# Fitting a nanobody to a yam lipid-transfer protein

The surface this nanobody covers is a mostly helical patch on the non-specific lipid-transfer protein of Dioscorea cayennensis subsp. rotundata. Small alanines, a leucine and a phenylalanine give the patch a hydrophobic center, with threonines, an asparagine and glutamates nearby.

Target sequence: MKTNIVTTKTTICTLLLLLLFSTSLHLSSAAATVTCNTITTEAAPCLGFITGKVPRPPAACCTGLKQIVKSGTTVTARRAICQCMKNAIKEFPGVKEKFLSQLPKACHVSVSFPISSHTNCNKVH

Starting nanobody: QVQLVESGGGLVQPGGRLRLSCAASGFTGFVLEYQWYRQSPGTERELVAAINPAEGKIDYGDSVKGRFTISRDNAKTTVYLEMNSLKPEDTATYYCSARTRRTQYWGRGTQVTVSS

Backbone model:
């Protein structure tokens, strides 16, 4: 009976390791889908800075930008983010390209593509 | 293609709780403010709560302050209204609304009835 207990614990540990691998694969395949509503809602606190109404990005702007970058886990996601931001910028009068270009540095965030109304999102990697 | 879909309404006793949800989809530009409104028969539509992501501001109507909480889940693009200590006078159709620079969009509403 005690040998069965030891064998059962070894089997359970092996099954848990296999389950962890399986759940990791499922979690990877279930990665969050990027939507433009999510992206523009996260970026909305940046509007005062990128229109020149305030001299610095608010903390909520920089937190949102970090979350946007973090959601860009794949090339497909990064291109979708790029297109969402490009379209939203183009449709919002008063956004200035000079403030857009300053935004990553002002928030201490590394981005994989220029934040601009002119970015070619199909070339984003 | 913009949609605002409310859910979570129902019948509840006085002192009860409900949580309303508003699933937002199809927006491609900035949403400047999300709101909850309500309307009882024979009354004008009134603002219940508003959340403004651009200014980081939350507002409540006087009759619901301290009892209702507006919040949002950025990842799911969902706006919530947590309703506590419900009273018969809270009985109304509740509408989700979203304001963009040019347009205010409305959901179809969800019924909340507070009755013993």
């Amino acid at each position: 009976m005690k040998t069965n207990i030891v064998t059962t614990k070894t089997t359970i540990c092996t099954l848990l390791l296999l389950l962890l691998f399986s759940t990791s694969l499922h979690l990877s395949s279930a990665a969050a889908t990027v939507t433009c509503n999510t992206i523009t809602t996260e970026a909305a606190p940046c509007l005062g800075f990128i229109t020149g109404k305030v001299p610095r990005p608010p903390a909520a702007c920089c937190t949102g930008l970090k979350q946007i970058v973090k959601s860009g886990t794949t090339v497909t996601a990064r291109r979708a983010i790029c297109q969402c931001m490009k379209n939203a910028i183009k449709e919002f009068p008063g956004v200035k390209e000079k403030f857009l270009s300053q935004l990553p540095k002002a928030c201490h965030v590394s981005v994989s593509f220029p934040i601009s109304s002119h970015t070619n999102c199909n070339k984003v990697h | 293609q913009v949609q605002l879909v409310e859910s979570g309404g129902g019948l509840v006793q006085p002192g009860g709780r409900l949580r309303l949800s508003c699933a937002a989809s199809g927006f491609t530009g900035f949403v400047l403010e999300y709101q909850w409104y309500r309307q009882s028969p024979g009354t004008e539509r009134e603002l219940v709560a508003a959340i403004n992501p651009a200014e980081g501001k939350i507002d409540y109507g006087d009759s619901v302050k301290g009892r209702f909480t507006i919040s949002r889940d950025n990842a799911k693009t969902t706006v919530y209204l947590e309703m506590n200590s419900l009273k018969p006078e809270d009985t109304a159709t509740y509408y989700c609304s979203a304001r963009t620079r040019r347009t205010q969009y409305w959901g179809r509403g969800t019924q909340v009835t507070v009755s013993s």

Residues are numbered sequentially along each chain, not by an antibody scheme. At the start, the binder's CDR1 loop runs from target N37 into the hydrophobic center, CDR2 meets target L47, and CDR3 reaches target F92 and P93. Every structure and outcome here comes from computation, with nothing measured at the bench. Each variant is built on and compared with the baseline, the best design so far.

## 1. What do F30P, A54W and R101K do?

Result: a large predicted loss. In the baseline, binder F30 nestles among target T40, A43, A44, L47, A88 and F92, while binder A54 meets L47 and binder R101 lies against F92 and P93. The variant cannot be placed reliably. Losing the aromatic ring is a plausible cause, though any of the swaps could contribute.

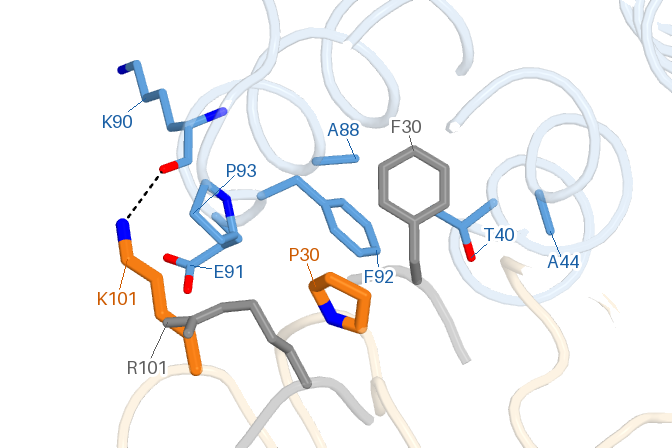
F30P and R101K near target T40, A44, F92 and P93, with old side chains gray, new ones orange and target residues blue. Only one of the repeated predictions is pictured each time, with dashes for its possible hydrogen bonds; a bond that most other predictions lack is treated as absent in the text.

## 2. How about V31S, A54L and R101I?

Result: the predicted effect is strongly negative. Binder V31 only grazes target A44 beforehand, whereas the other two positions rest on target L47, F92 and P93. No dependable binding mode emerges to explain the loss, but keeping binder F30 is evidently not enough.

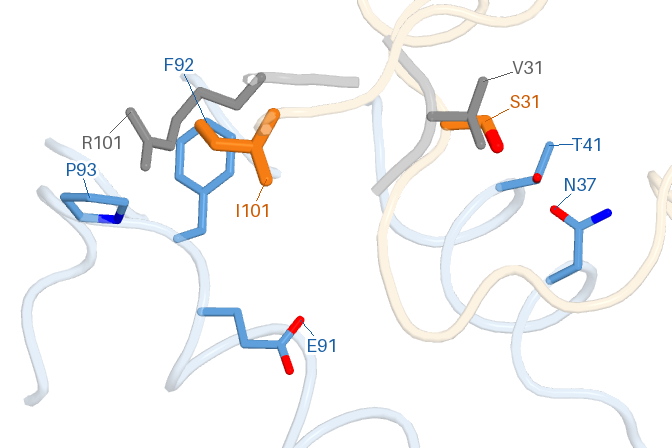
R101I and V31S, overlaid on the baseline pose, with target N37, T41, F92 and P93.

## 3. What happens with F27R, G29R and F30W?

Result: a steep predicted loss. Binder F27 and G29 normally hold CDR1 to target N37 and T40 through backbone hydrogen bonds. With two long, charged side chains and a larger ring, the loop may no longer fit, although its placement is too uncertain to tell.

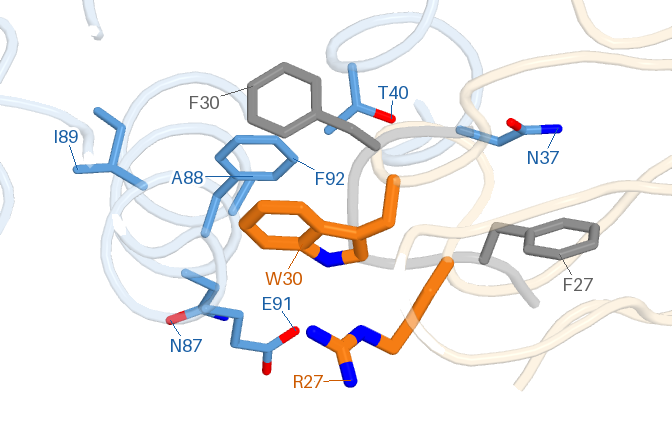
F30W and F27R, overlaid on the baseline pose, with target N37, T40, A88 and F92.

## 4. How do G29A and F30L fare?

Result: the predicted loss is large. Alanine adds a methyl group where the binder's backbone bonds to target T40, and leucine replaces the flat ring in the hydrophobic center. Both swaps are chemically mild, yet no convincing complex forms, suggesting that shape matters here as well as greasiness.

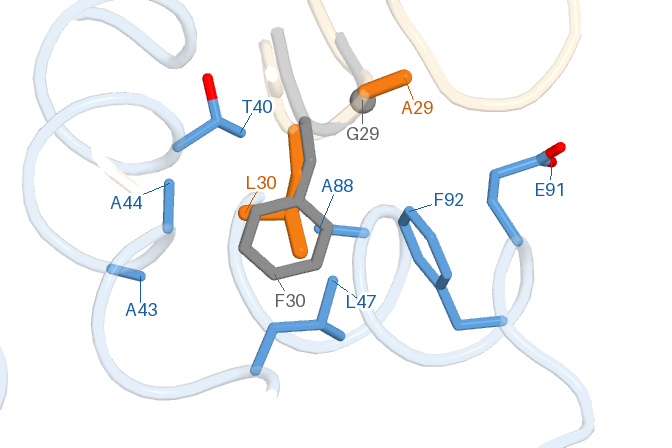
F30L and G29A beside target T40, A43, A44, L47, A88 and F92.

## 5. What comes of T28W, F30Y and P53L?

Result: a strongly negative predicted effect. In the baseline, binder T28 brushes target C36, T40, C84 and A88, and binder P53 skims A44 and P45. The new contacts cannot be trusted. Tryptophan may crowd the loop, or tyrosine's hydroxyl may sit poorly in a largely nonpolar site.

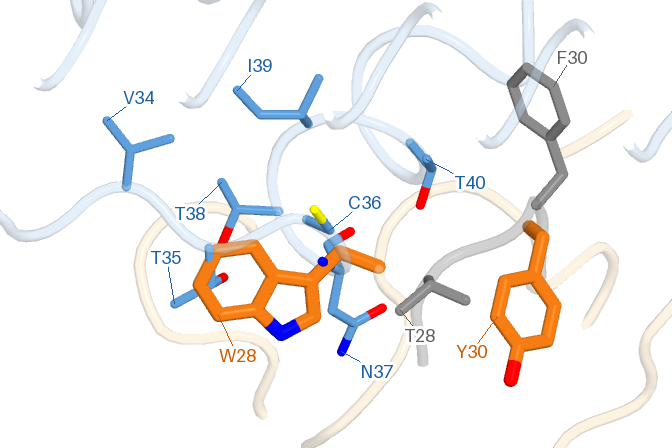
F30Y and T28W, overlaid on the baseline pose, with target C36, N37 and T40.

## 6. What comes of T28S, G29Y and P53L?

Result: a large predicted gain, and this variant becomes the baseline. Binder Y29 keeps the backbone hydrogen bond to target T40 and adds packing against E91. In CDR2, L53 settles onto target A44, a natural partner for a nonpolar side chain, while binder S28 makes only light contact.

Elsewhere, binder G26 and F27 gain backbone hydrogen bonds to target N37, and framework T77 meets target T41. The whole loop seems better seated, but no single swap can take the credit.

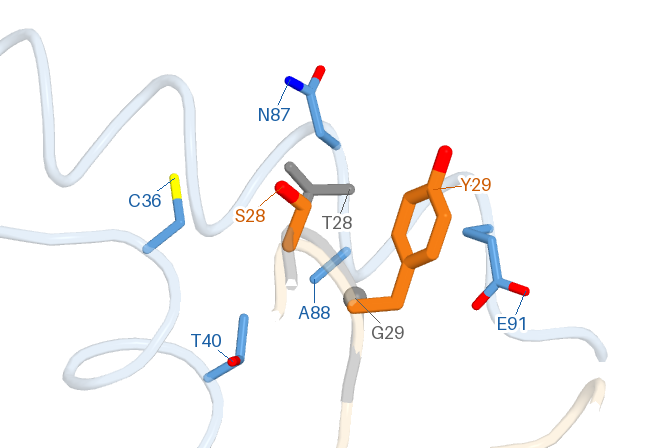
G29Y and T28S beside target C36, T40, A88 and E91.

## 7. Where do G26Y, Y29K and R102N lead?

Result: to a large predicted loss. In the baseline, binder G26 bonds to target N37, and binder Y29 and R102 both lean on target E91, the arginine forming a salt bridge. Asparagine cannot supply that charge, and replacing glycine restricts the backbone. Either could matter, but the variant has no reliable pose to inspect.

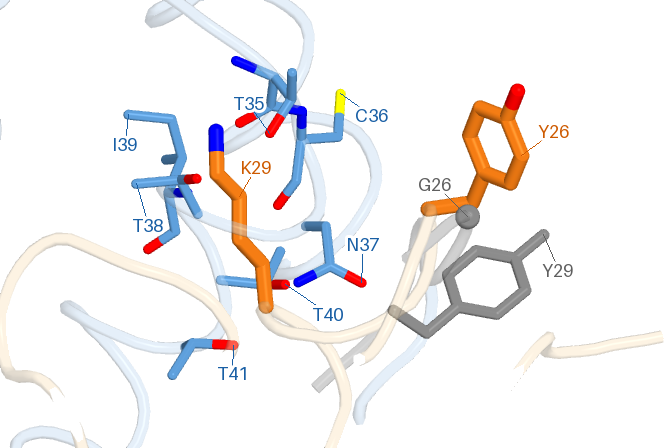
G26Y and Y29K, overlaid on the baseline pose, with target C36, N37 and T40.

## 8. What do V31I, A54V and T103G change?

Result: the predicted effect is positive, and all three swaps carry forward. Binder V54 stays against target L47, perhaps offering it more hydrophobic surface than alanine does. Binder I31 still only grazes target A44, and position 103 in CDR3 has no lasting contact before or after.

Some contacts disappear: binder G26 with target N37, L53 with A44, and T77 with T41. The contacts alone therefore do not explain the gain.

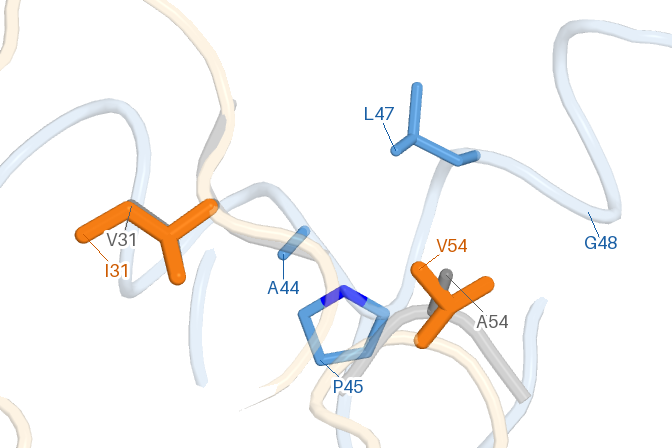
A54V and V31I beside target A44, P45, L47 and G48.

## 9. What is the effect of R99K and R102K?

Result: essentially no predicted change, so the baseline stays. Binder position 99 has no stable target contact with either residue. At 102, the salt bridge to target E91 fades to a glancing touch. That bridge looks dispensable here, at least with the positive charge kept and R99K alongside.

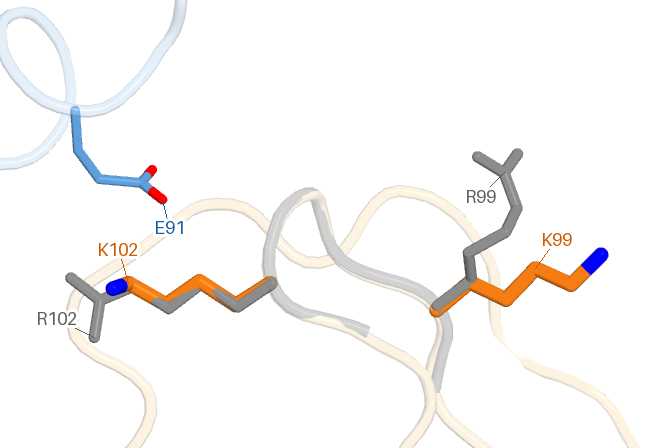
R102K and R99K with target E91.

## 10. How do S28T, Y29G and G56P play out?

Result: as a large predicted loss. Back at their starting identities, binder T28 presses on target C36 and binder G29 makes a backbone hydrogen bond to T40, where the baseline's S28 and Y29 touch only lightly. Binder R101 gains a bond to the backbone of target E91, but binder F27 loses one to N37.

This fits a preference for the serine and tyrosine pair, although P56, without steadily touching the target, could also distort CDR2.

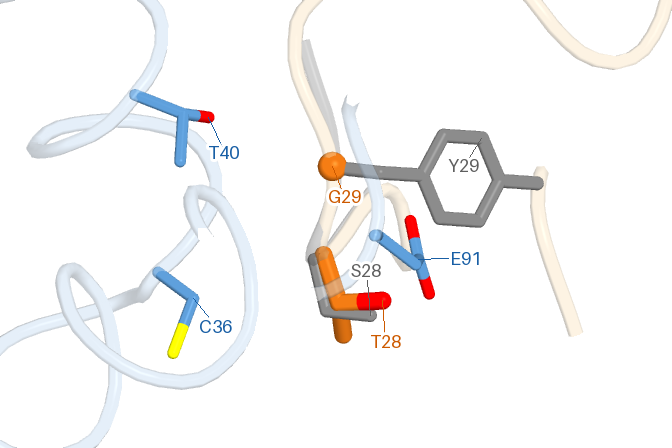
S28T and Y29G beside target C36, T40 and E91.

## 11. What about T100P with R102K?

Result: a predicted loss. Binder position 100 stays out of steady contact, and K102 gives up the salt bridge to target E91. Farther off, binder F27 loses a backbone hydrogen bond to target N37, and framework N74 leaves target E42. Since R102K is tolerated in variant 9, the combination may be what matters.

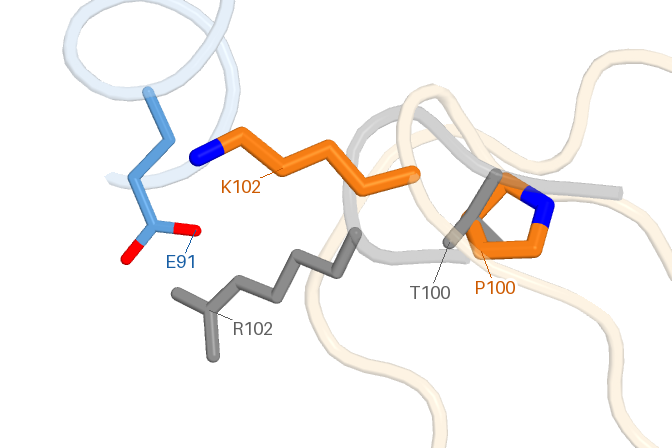
R102K and T100P with target E91.

## 12. What follows from S28L, F30Y and R102N?

Result: the predicted effect is sharply negative. The swaps add bulk near target C36, put a hydroxyl on the central ring and remove the charge facing target E91. The complex is too uncertain to separate these effects. F30Y and R102N each appear in an earlier large loss, also in company.

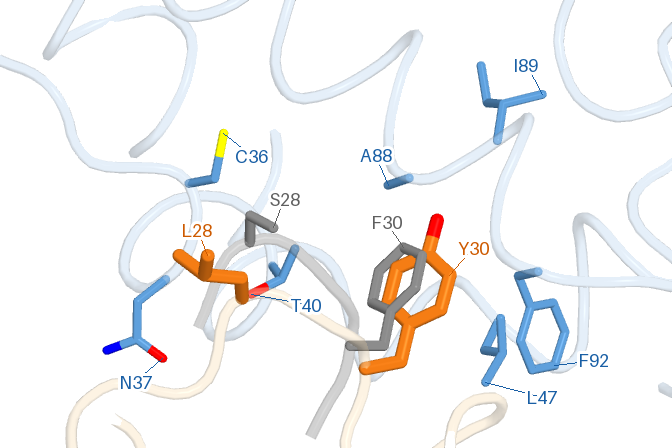
F30Y and S28L beside target C36, T40, L47, A88 and F92.

## 13. How does S28T pair with I31Y?

Result: the pair brings a large predicted loss. Both binder positions still touch the target only lightly, but the contacts around them shift. Binder A24 and F27 lose their hydrogen bonds to target N37, binder G26 gains one, and binder F27 and Y29 now lean on target C36. The larger side chains may push CDR1 out of its earlier alignment.

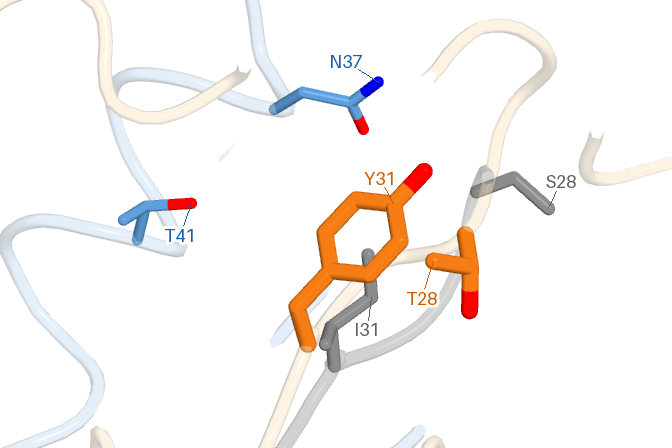
S28T and I31Y near target N37 and T41, with the earlier binder overlaid on the variant's pose.

## 14. What do F27H, F30N and V54W bring?

Result: a heavy predicted loss. The binder's phenylalanines against target N37 and the hydrophobic center become more polar, and the valine at target L47 becomes much bulkier. No trustworthy pose remains, so lost hydrophobic packing and crowding are only plausible explanations.

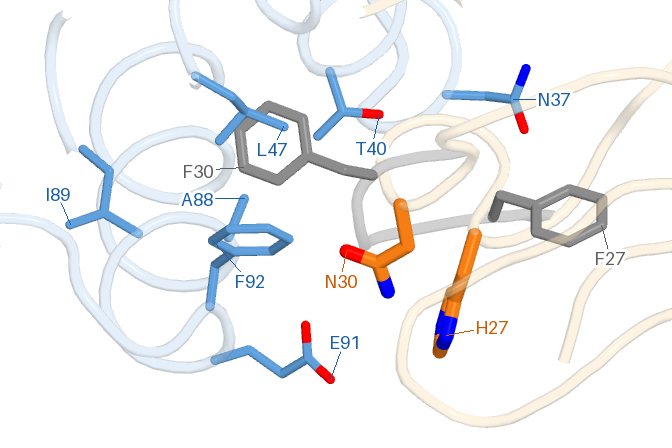
F30N and F27H, overlaid on the baseline pose, with target N37, T40, L47 and F92.

## 15. How does R99K pair with T100P?

Result: a predicted gain, and both swaps join the baseline. Neither CDR3 position holds a target contact before or after. Elsewhere, binder G26 regains its bond to target N37 and binder S28 settles against C36, while binder A24 and T77 lose hydrogen bonds to N37 and binder N74 leaves E42.

These contacts offer no clear explanation. Proline may stiffen CDR3 usefully, but only in context: paired with R102K, T100P gives a predicted loss and R99K no change.

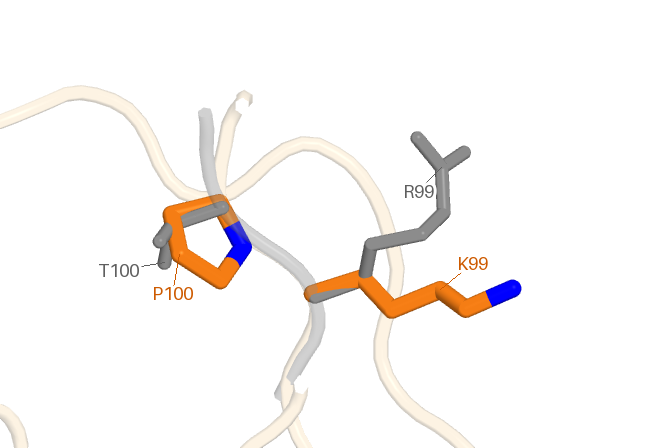
R99K and T100P, with no target residue close enough to be drawn.

## What this target wants

Variant 15 is the best design overall, a large predicted gain over the start with a confidently modelled interface. It carries T28S, G29Y, V31I, P53L, A54V, R99K, T100P and T103G.

Final nanobody: QVQLVESGGGLVQPGGRLRLSCAASGFSYFILEYQWYRQSPGTERELVAAINLVEGKIDYGDSVKGRFTISRDNAKTTVYLEMNSLKPEDTATYYCSAKPRRGQYWGRGTQVTVSS

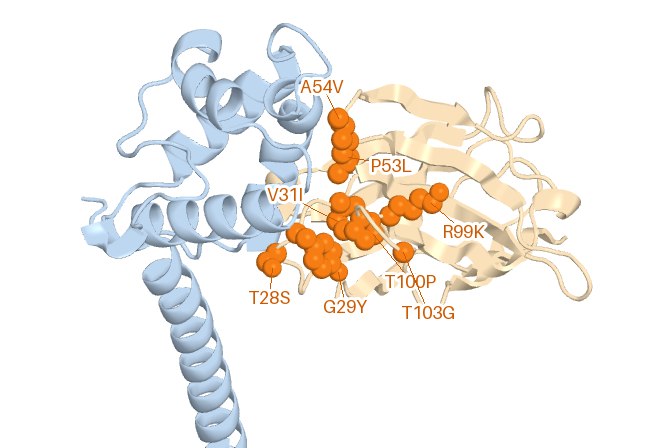
The final complex, with the target pale blue, the binder pale orange and side chains that differ from the start as orange spheres.

The predictions favor an interface led by CDR1. The backbone of binder G26, F27 and Y29 bonds to target N37 and T40, while binder F30 covers the hydrophobic center and L32 adjoins target F92. Small serine at 28 and aromatic tyrosine at 29 are favored together, having arrived with leucine at 53.

Around that core, the favored design sets compact, nonpolar V54 against target L47 and the long side chain of R101 against target F92 and P93. Framework N74 and T77 add packing at target T41.

The predictions argue against replacing binder F27, F30 or R101, and against large side chains at 28, 31 or 54, though all of these warnings come from combined swaps. CDR3 positions away from the interface are worth varying, with each combination judged as a whole.